# Mutating a minibinder against a phage portal protein

The binder covers two regions of a phage portal protein from Bacillales. One is a short strand with neighboring helices, rich in aromatic side chains. The other is a mostly helical stretch near the C-terminus, where valines and a leucine lie among charged and polar residues.

Target sequence: MSKLEKYLAKAQEPVQRRTGTVTIDGEEWSVRELTLSENRQAYKLAEDANGRFDVFRYNDIRIVKATEHDFPWNNQELLKAYKAKDKFDLPVRLFERNPEGYQALLDKVNEVNARVKSEQEVVDELKNSSEPTEKQATSAEHS

Starting binder sequence: RLTIPANSNHEEKVEFLEELIDYLEEEGFEERKKRAEKFLKAFKEKGINIDFETFIDIVILFMR

Computed backbone of the complex, before any changes:
Amino acid sequence: MSKLEKYLAKAQEPVQRRTGTVTIDGEEWSVRELTLSENRQAYKLAEDANGRFDVFRYNDIRIVKATEHDFPWNNQELLKAYKAKDKFDLPVRLFERNPEGYQALLDKVNEVNARVKSEQEVVDELKNSSEPTEKQATSAEHS
Amino acid sequence: RLTIPANSNHEEKVEFLEELIDYLEEEGFEERKKRAEKFLKAFKEKGINIDFETFIDIVILFMR
């Protein structure tokens, strides 16, 4: 089977996603991994007008994208009730009275979306690179 | 607050991690703070920049 034939066959398959659940305020939330394209969209949406990436904004965007199969974040009555500008403004507003619930939801989203297995793997890679630190530090100073 | 240029250099990433550690301390996430501090120490010692997507993937580990 050629590479072309293999990828043509894959077009018929659903995108595999890691999933999880978390219970908040007696309600079960279904959480799923973002696809590659969804994650790229989240990166773009997290950049502000000055080209700065906002990690809190990124978290809220990913909460929405990871759960919108299970919760209607675009519901107009909901947006109005919470005075939200758009669906991405809702996660903080919805959980304002239960910040521990917000954190539990975010933790699950981060768990199912983890793309590196651990920070220790990256630390080990950095230790194994063997480049002199002072040379790199001097070069980084002029970047 | 926790913002960083998408085309950040090593020093900008170090500064961001220092801000993240302050956030984790303020929120009482002691275990996450310790993990982030360990990573920051190694990252500063090497002085090597990493690509932005890998950096954000690591930051996400410290938020769970």

The minibinder has 64 residues, forming a short strand and three helices. Its N-terminal segment makes backbone hydrogen bonds with target Phe53 and Val55, its second helix lies along the target from Glu119 to Lys127, and its third helix spans both regions. Every complex described here is a computed model, and every outcome is a prediction rather than a measurement. Each mutant is made from the running best, initially the starting design, and compared with it.

## F39L

The F39L mutant ranks worse and is set aside. In the binder's second helix, Phe39 rests against target Val122 and Val123, whereas leucine only grazes these residues and Leu126. The smaller side chain probably lacks the reach to cover this hydrophobic patch. Farther away, binder Leu2 loses its backbone hydrogen bond to target Val55.

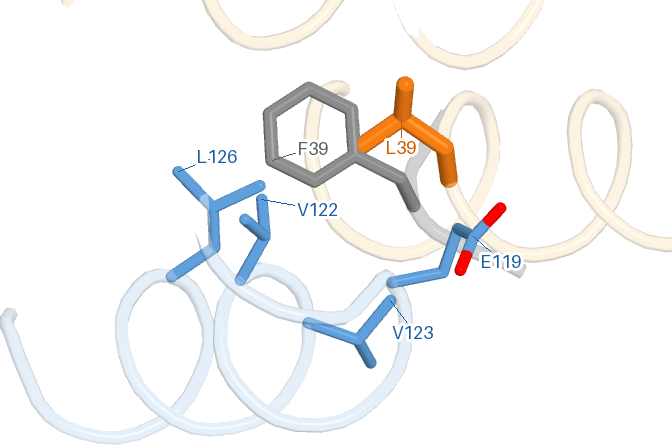
F39L, with the old binder side chain in gray, the new one in orange, and target Glu119, Val122, Val123 and Leu126 in blue. Here and below, any dashes link polar atoms that lie close in one sampled model; the text counts only contacts that most of the models share.

## F29T and I56F

Together, F29T and I56F are strongly disfavored by the calculation. Threonine in the binder loop gives up the contact of Phe29 with target Gln103. In the third helix, Ile56 fits among target Tyr43, Phe53 and Tyr58, while phenylalanine meets Phe53 and Val55 and leaves both tyrosines. The ring may be too bulky for this aromatic cluster, although either mutation could account for the result.

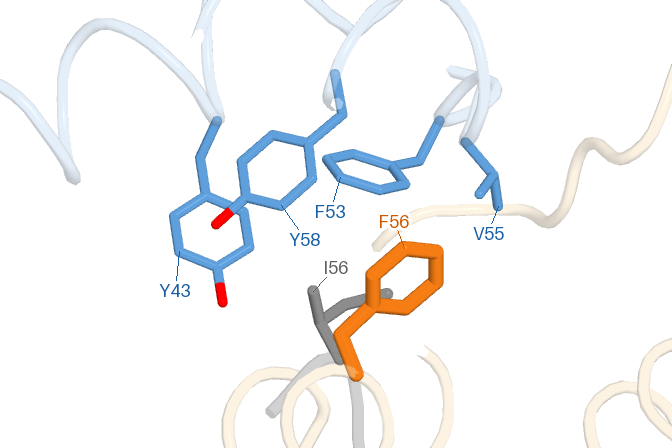
I56F beside target Tyr43, Phe53, Val55 and Tyr58.

## E45S and F62N

Combining E45S with F62N gives a much poorer predicted binder. Position 45, in the second helix, makes no lasting target contact with either side chain. Phe62 in the third helix lies against target Glu119, which asparagine hardly reaches, and the salt bridge from binder Arg35 to that glutamate disappears. Lost nonpolar packing at position 62 is a plausible cause, though it is not isolated.

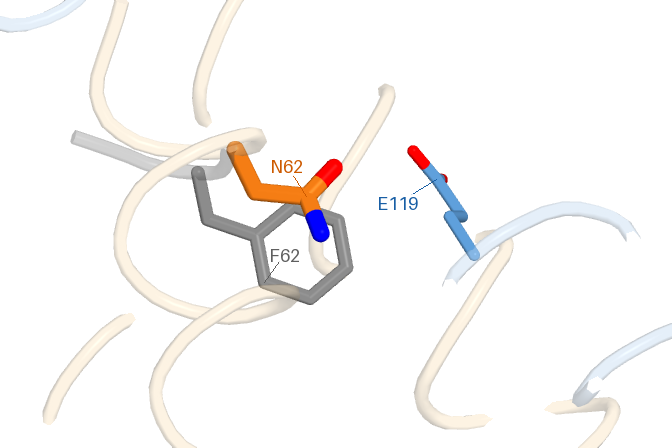
F62N next to target Glu119.

## P5V, E45D and R64Y

The mutant carrying P5V, E45D and R64Y ranks far worse. In the running best, Pro5 of the binder strand contacts target Arg52, the terminal Arg64 contacts target Asn110, and Glu45 has no steady partner on the target. The mutant cannot be placed reliably, so there are no new contacts from which to assign a cause.

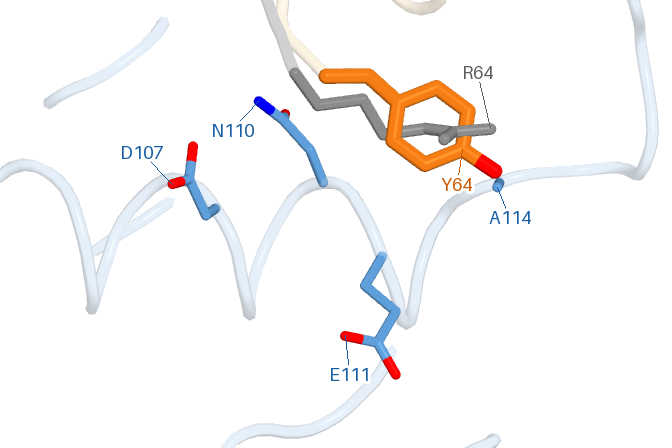
R64Y with target Asp107, Asn110, Glu111 and Ala114.

## L2K and L61I

L2K with L61I is predicted to destabilize the complex greatly. Binder Leu2, just before the strand, leans on target Phe56 and forms a backbone hydrogen bond with Val55; lysine only brushes this surface. In the third helix, Leu61 touches target Val116, Ser118 and Glu119, but the β-branched isoleucine keeps only Ser118. Both regions lose contacts, so both mutations may contribute.

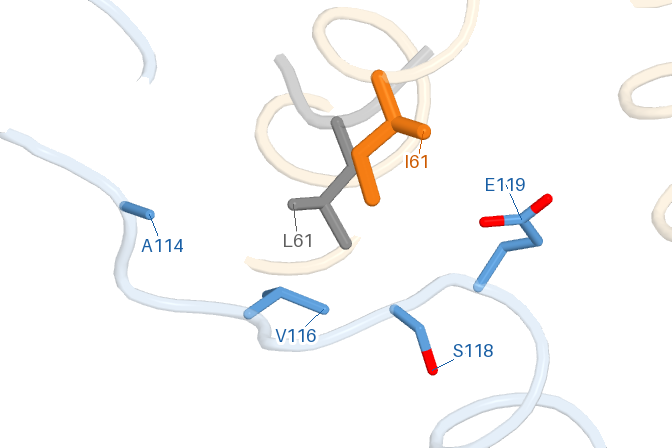
L61I near target Ala114, Val116, Ser118 and Glu119.

## F62L

F62L is favored by the calculation and becomes the running best. Leucine preserves the third helix's contact with target Glu119, while binder Met63 loses a backbone hydrogen bond to target Gln103. These contacts do not explain the gain. Leucine suits helices well and, unlike asparagine, may offer enough nonpolar surface to cover the glutamate's methylene groups.

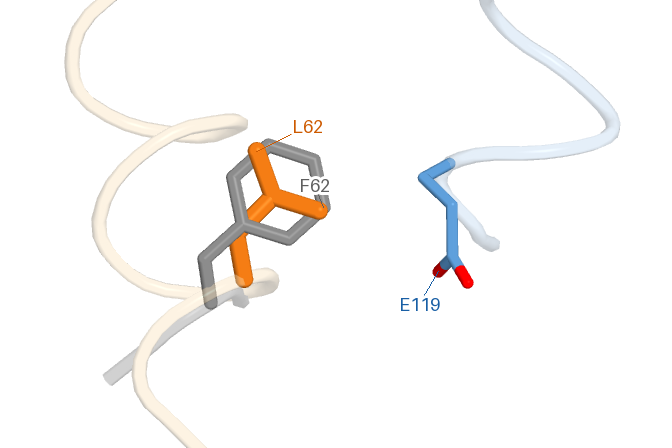
F62L beside target Glu119.

## I56K

I56K is expected to hurt severely. Binder Ile56 sits among target Tyr43, Phe53 and Tyr58, and with lysine in its place the model finds no dependable arrangement of the complex. Burying a charge among these rings is probably costly. Taken with the earlier phenylalanine mutant, this suggests a site that suits a compact aliphatic side chain.

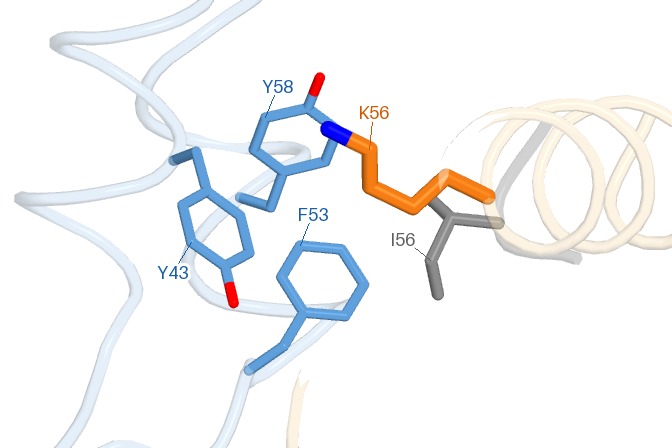
I56K with target Tyr43, Phe53 and Tyr58.

## Y23W

Y23W leaves the ranking essentially unchanged and is not kept. From the binder's first helix, either aromatic side chain reaches target Phe56, so the larger ring appears to add little. Some contacts elsewhere lapse, including the backbone hydrogen bond between binder Ala6 and target Gly51, without an evident net penalty.

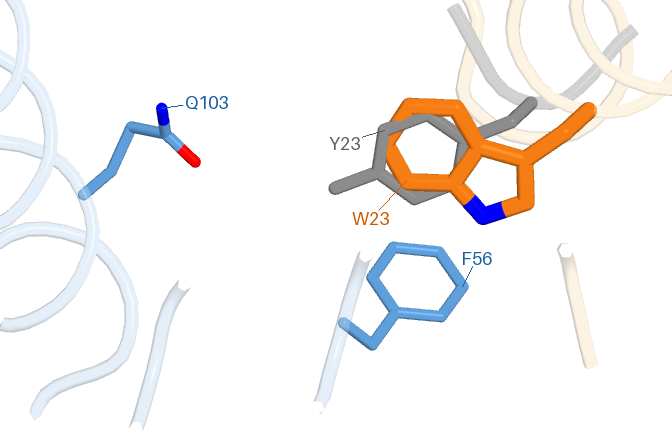
Y23W near target Phe56 and Gln103.

## G47R

The calculation is indifferent to G47R, and the running best stands. Neither glycine nor arginine in this loop after the second helix holds a contact with the target, which may explain the tolerance. The salt bridge from binder Asp57 to target Arg115 is lost at no apparent cost.

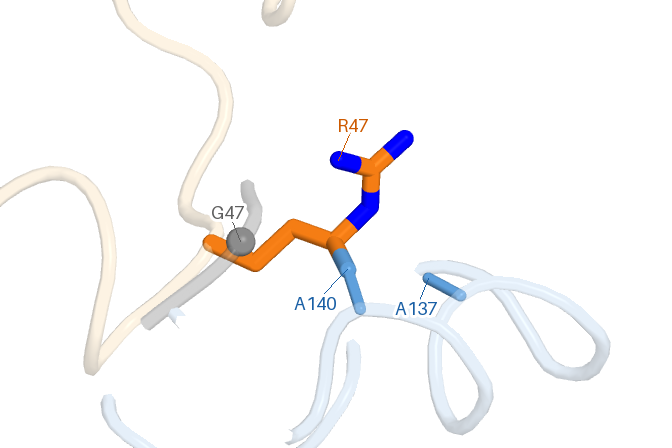
G47R with target Ala137 and Ala140.

## F29Q, F52W and R64N

The combination of F29Q, F52W and R64N ranks about level with the running best and is not carried forward. Binder Gln29 loses the loop's contact with target Gln103. Trp52 in the third helix keeps target Phe53 but not Tyr43, and the terminal Asn64 only skims target Asp107 and Asn110, where arginine rested on Asn110 and Glu111. New contacts, such as binder Ile4 with target Phe53, may offset these losses.

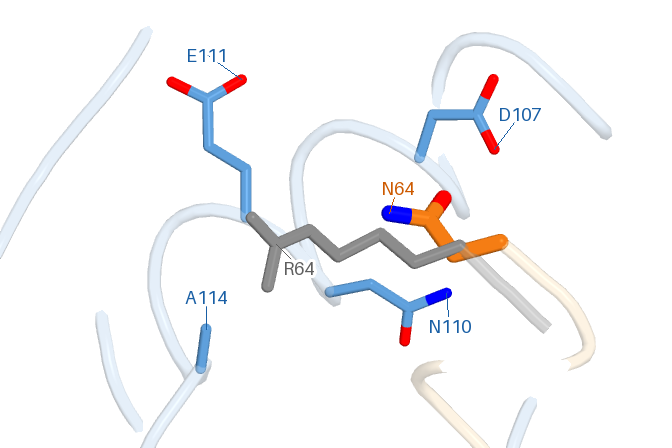
R64N near target Asp107, Asn110, Glu111 and Ala114.

## G47R and R64Q

Pairing G47R with R64Q gives a better predicted binder, and both mutations enter the running best. Binder Arg47 still has no steady target partner, while Gln64 keeps target Asn110 and releases Glu111. Because G47R alone is neutral in the same background, the gain points to R64Q, by itself or together with Arg47. A neutral amide may suit the neighboring target asparagine, but no added contact accounts for the improvement.

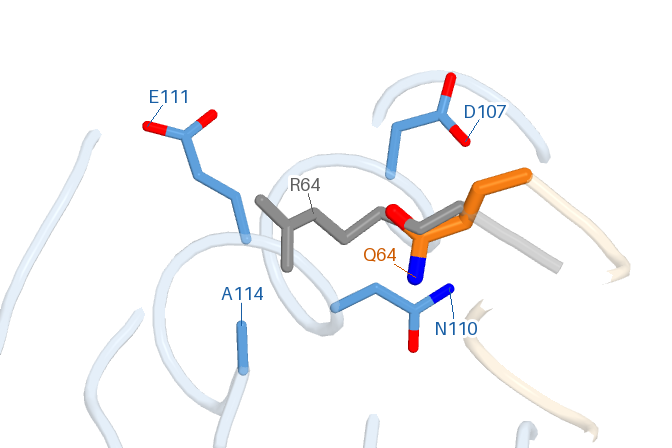
R64Q beside target Asp107, Asn110, Glu111 and Ala114.

## R1S, N49K and Q64R

R1S, N49K and Q64R together are expected neither to help nor to hurt, and none is kept. Binder loop positions 1 and 49 remain in marginal contact with target Phe56 and Leu126, respectively. The restored Arg64 regains target Glu111, and binder Arg32 forms a salt bridge with target Asp107. Any advantage of glutamine at position 64 thus seems to depend on context, or is balanced here by the other mutations.

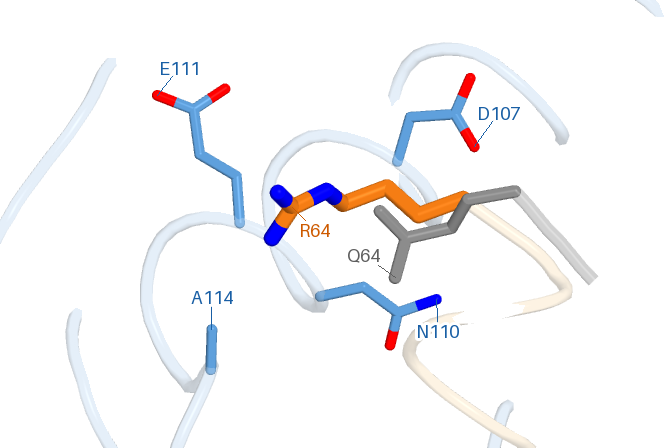
Q64R with target Asp107, Asn110, Glu111 and Ala114.

## L2A, I4F and F52Y

The calculation heavily disfavors the mutant with L2A, I4F and F52Y. All three binder positions serve one region: Leu2 engages target Val55 and Phe56, the backbone of Ile4 pairs with target Phe53, and Phe52 rests against that same phenylalanine. No trustworthy binding geometry emerges for the mutant. Disturbed packing around the paired strands is a reasonable guess, but no single mutation can be blamed.

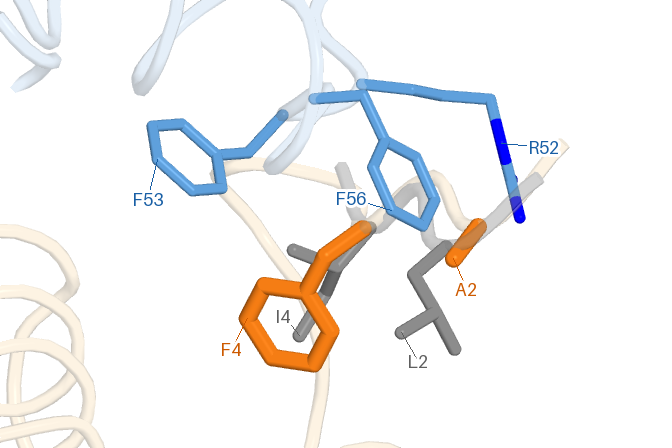
L2A and I4F with target Arg52, Phe53 and Phe56.

## L2A and L62P

L2A combined with L62P ranks far worse. Binder Ala2 retains only glancing contact with target residues 53 to 56, and Pro62 leaves target Glu119. Proline lacks a backbone amide hydrogen and may distort the end of the third helix. The binder shifts, separating its Ile56, Val59 and Ile60 from target Tyr43, Val55 and Tyr58, respectively. Either mutation could drive this movement.

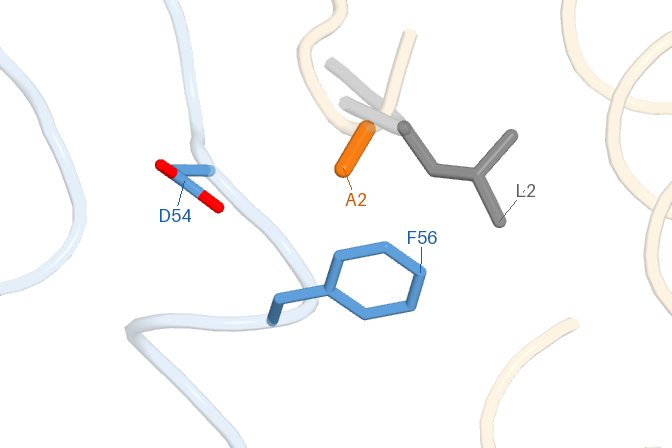
L2A near target Asp54 and Phe56.

## L2D

On its own, L2D makes a much poorer predicted binder. Aspartate loses both the packing against target Phe56 and the backbone hydrogen bond to target Val55, and binder Met63 also parts from that valine. This mutant isolates position 2. Since lysine and alanine also fail to hold the leucine's contacts, its large hydrophobic side chain probably helps seat the backbone for pairing.

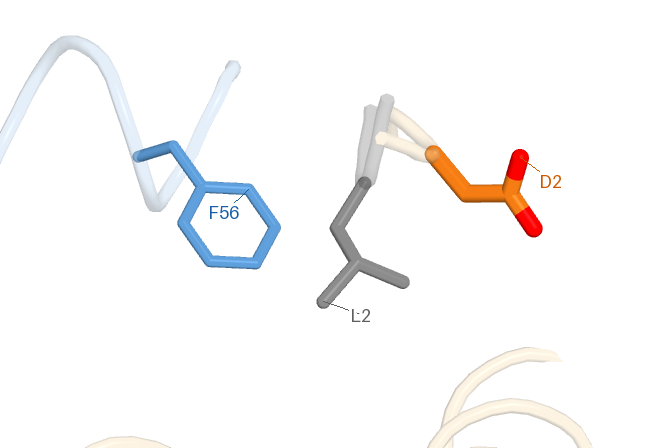
L2D beside target Phe56.

## H10F, D22R and N49K

Together, H10F, D22R and N49K are predicted to stabilize the complex, and this mutant becomes the running best. Positions 10 and 22 in the first helix have no persistent target contact before or after. Loop residue 49 trades a faint contact with target Leu126 for equally faint ones with Pro132 and Ser143. The contacts do not explain the gain, which might reflect the binder's own folding or its more positive charge. N49K also appears in an earlier neutral mutant, and none of the three can be credited individually.

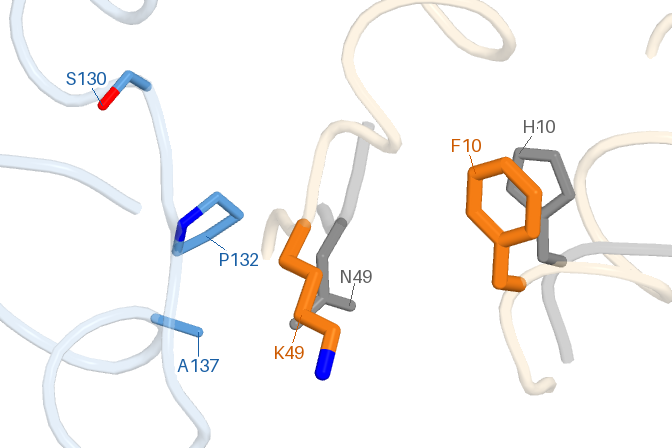
N49K and H10F with target Ser130, Pro132 and Ala137.

## Y23W

In this background, Y23W ranks about the same as the running best and is not adopted. Tryptophan lies against target Phe56 as tyrosine does. Binder Ile50 gains a contact with target Leu126, while binder Asp57 loses one with target Val116. Agreement across two backgrounds suggests that either ring serves at position 23.

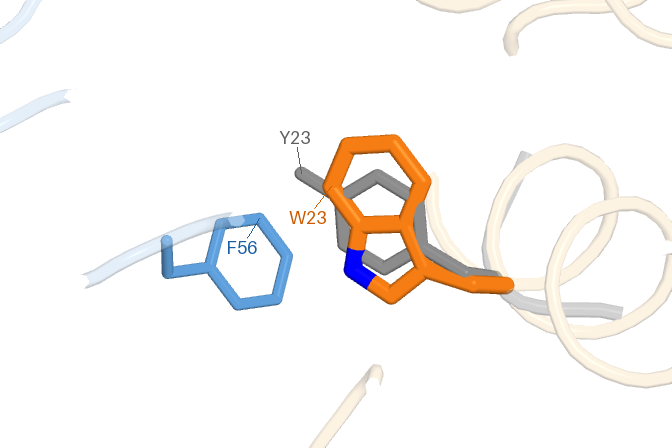
Y23W next to target Phe56.

## The resulting design

The overall best carries H10F, D22R, G47R, N49K, F62L and R64Q. It ranks far better than the starting design, and its interface is predicted with confidence.

Final binder sequence: RLTIPANSNFEEKVEFLEELIRYLEEEGFEERKKRAEKFLKAFKEKRIKIDFETFIDIVILLMQ

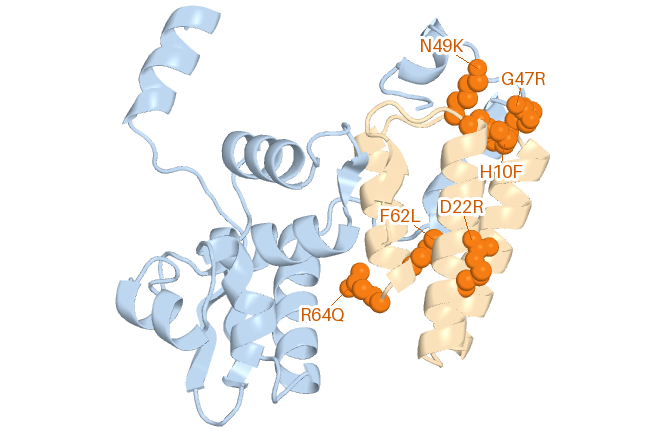
The whole final complex, with the target in pale blue, the binder in pale orange, and side chains that differ from the start as orange spheres.

## What this target wants from a binder

In the target's aromatic region, the predictions favor backbone pairing supported by hydrophobic side chains. Binder Leu2, Ile4 and Ala6 form backbone hydrogen bonds with target Val55, Phe53 and Gly51. The best-supported choices are leucine at position 2, against target Phe56, and isoleucine at position 56, among target Tyr43, Phe53 and Tyr58. Tyrosine and tryptophan fare alike at binder position 23.

Along the target's C-terminal stretch, the predictions favor phenylalanine over leucine at binder position 39, but leucine over phenylalanine at position 62, so the preferred size depends on the site. Binder Leu61 adds packing, and binder Arg35 forms a salt bridge with target Glu119. The evidence is less direct for glutamine at position 64 and for the peripheral set of Phe10, Arg22 and Lys49, which are favored only in combinations.

The clearest things to avoid are aspartate at binder position 2 and lysine at position 56. Lysine or alanine at 2, phenylalanine at 56, isoleucine at 61, asparagine or proline at 62, and the strand mutations I4F and P5V also warrant caution, although each is disfavored only in the company of other mutations.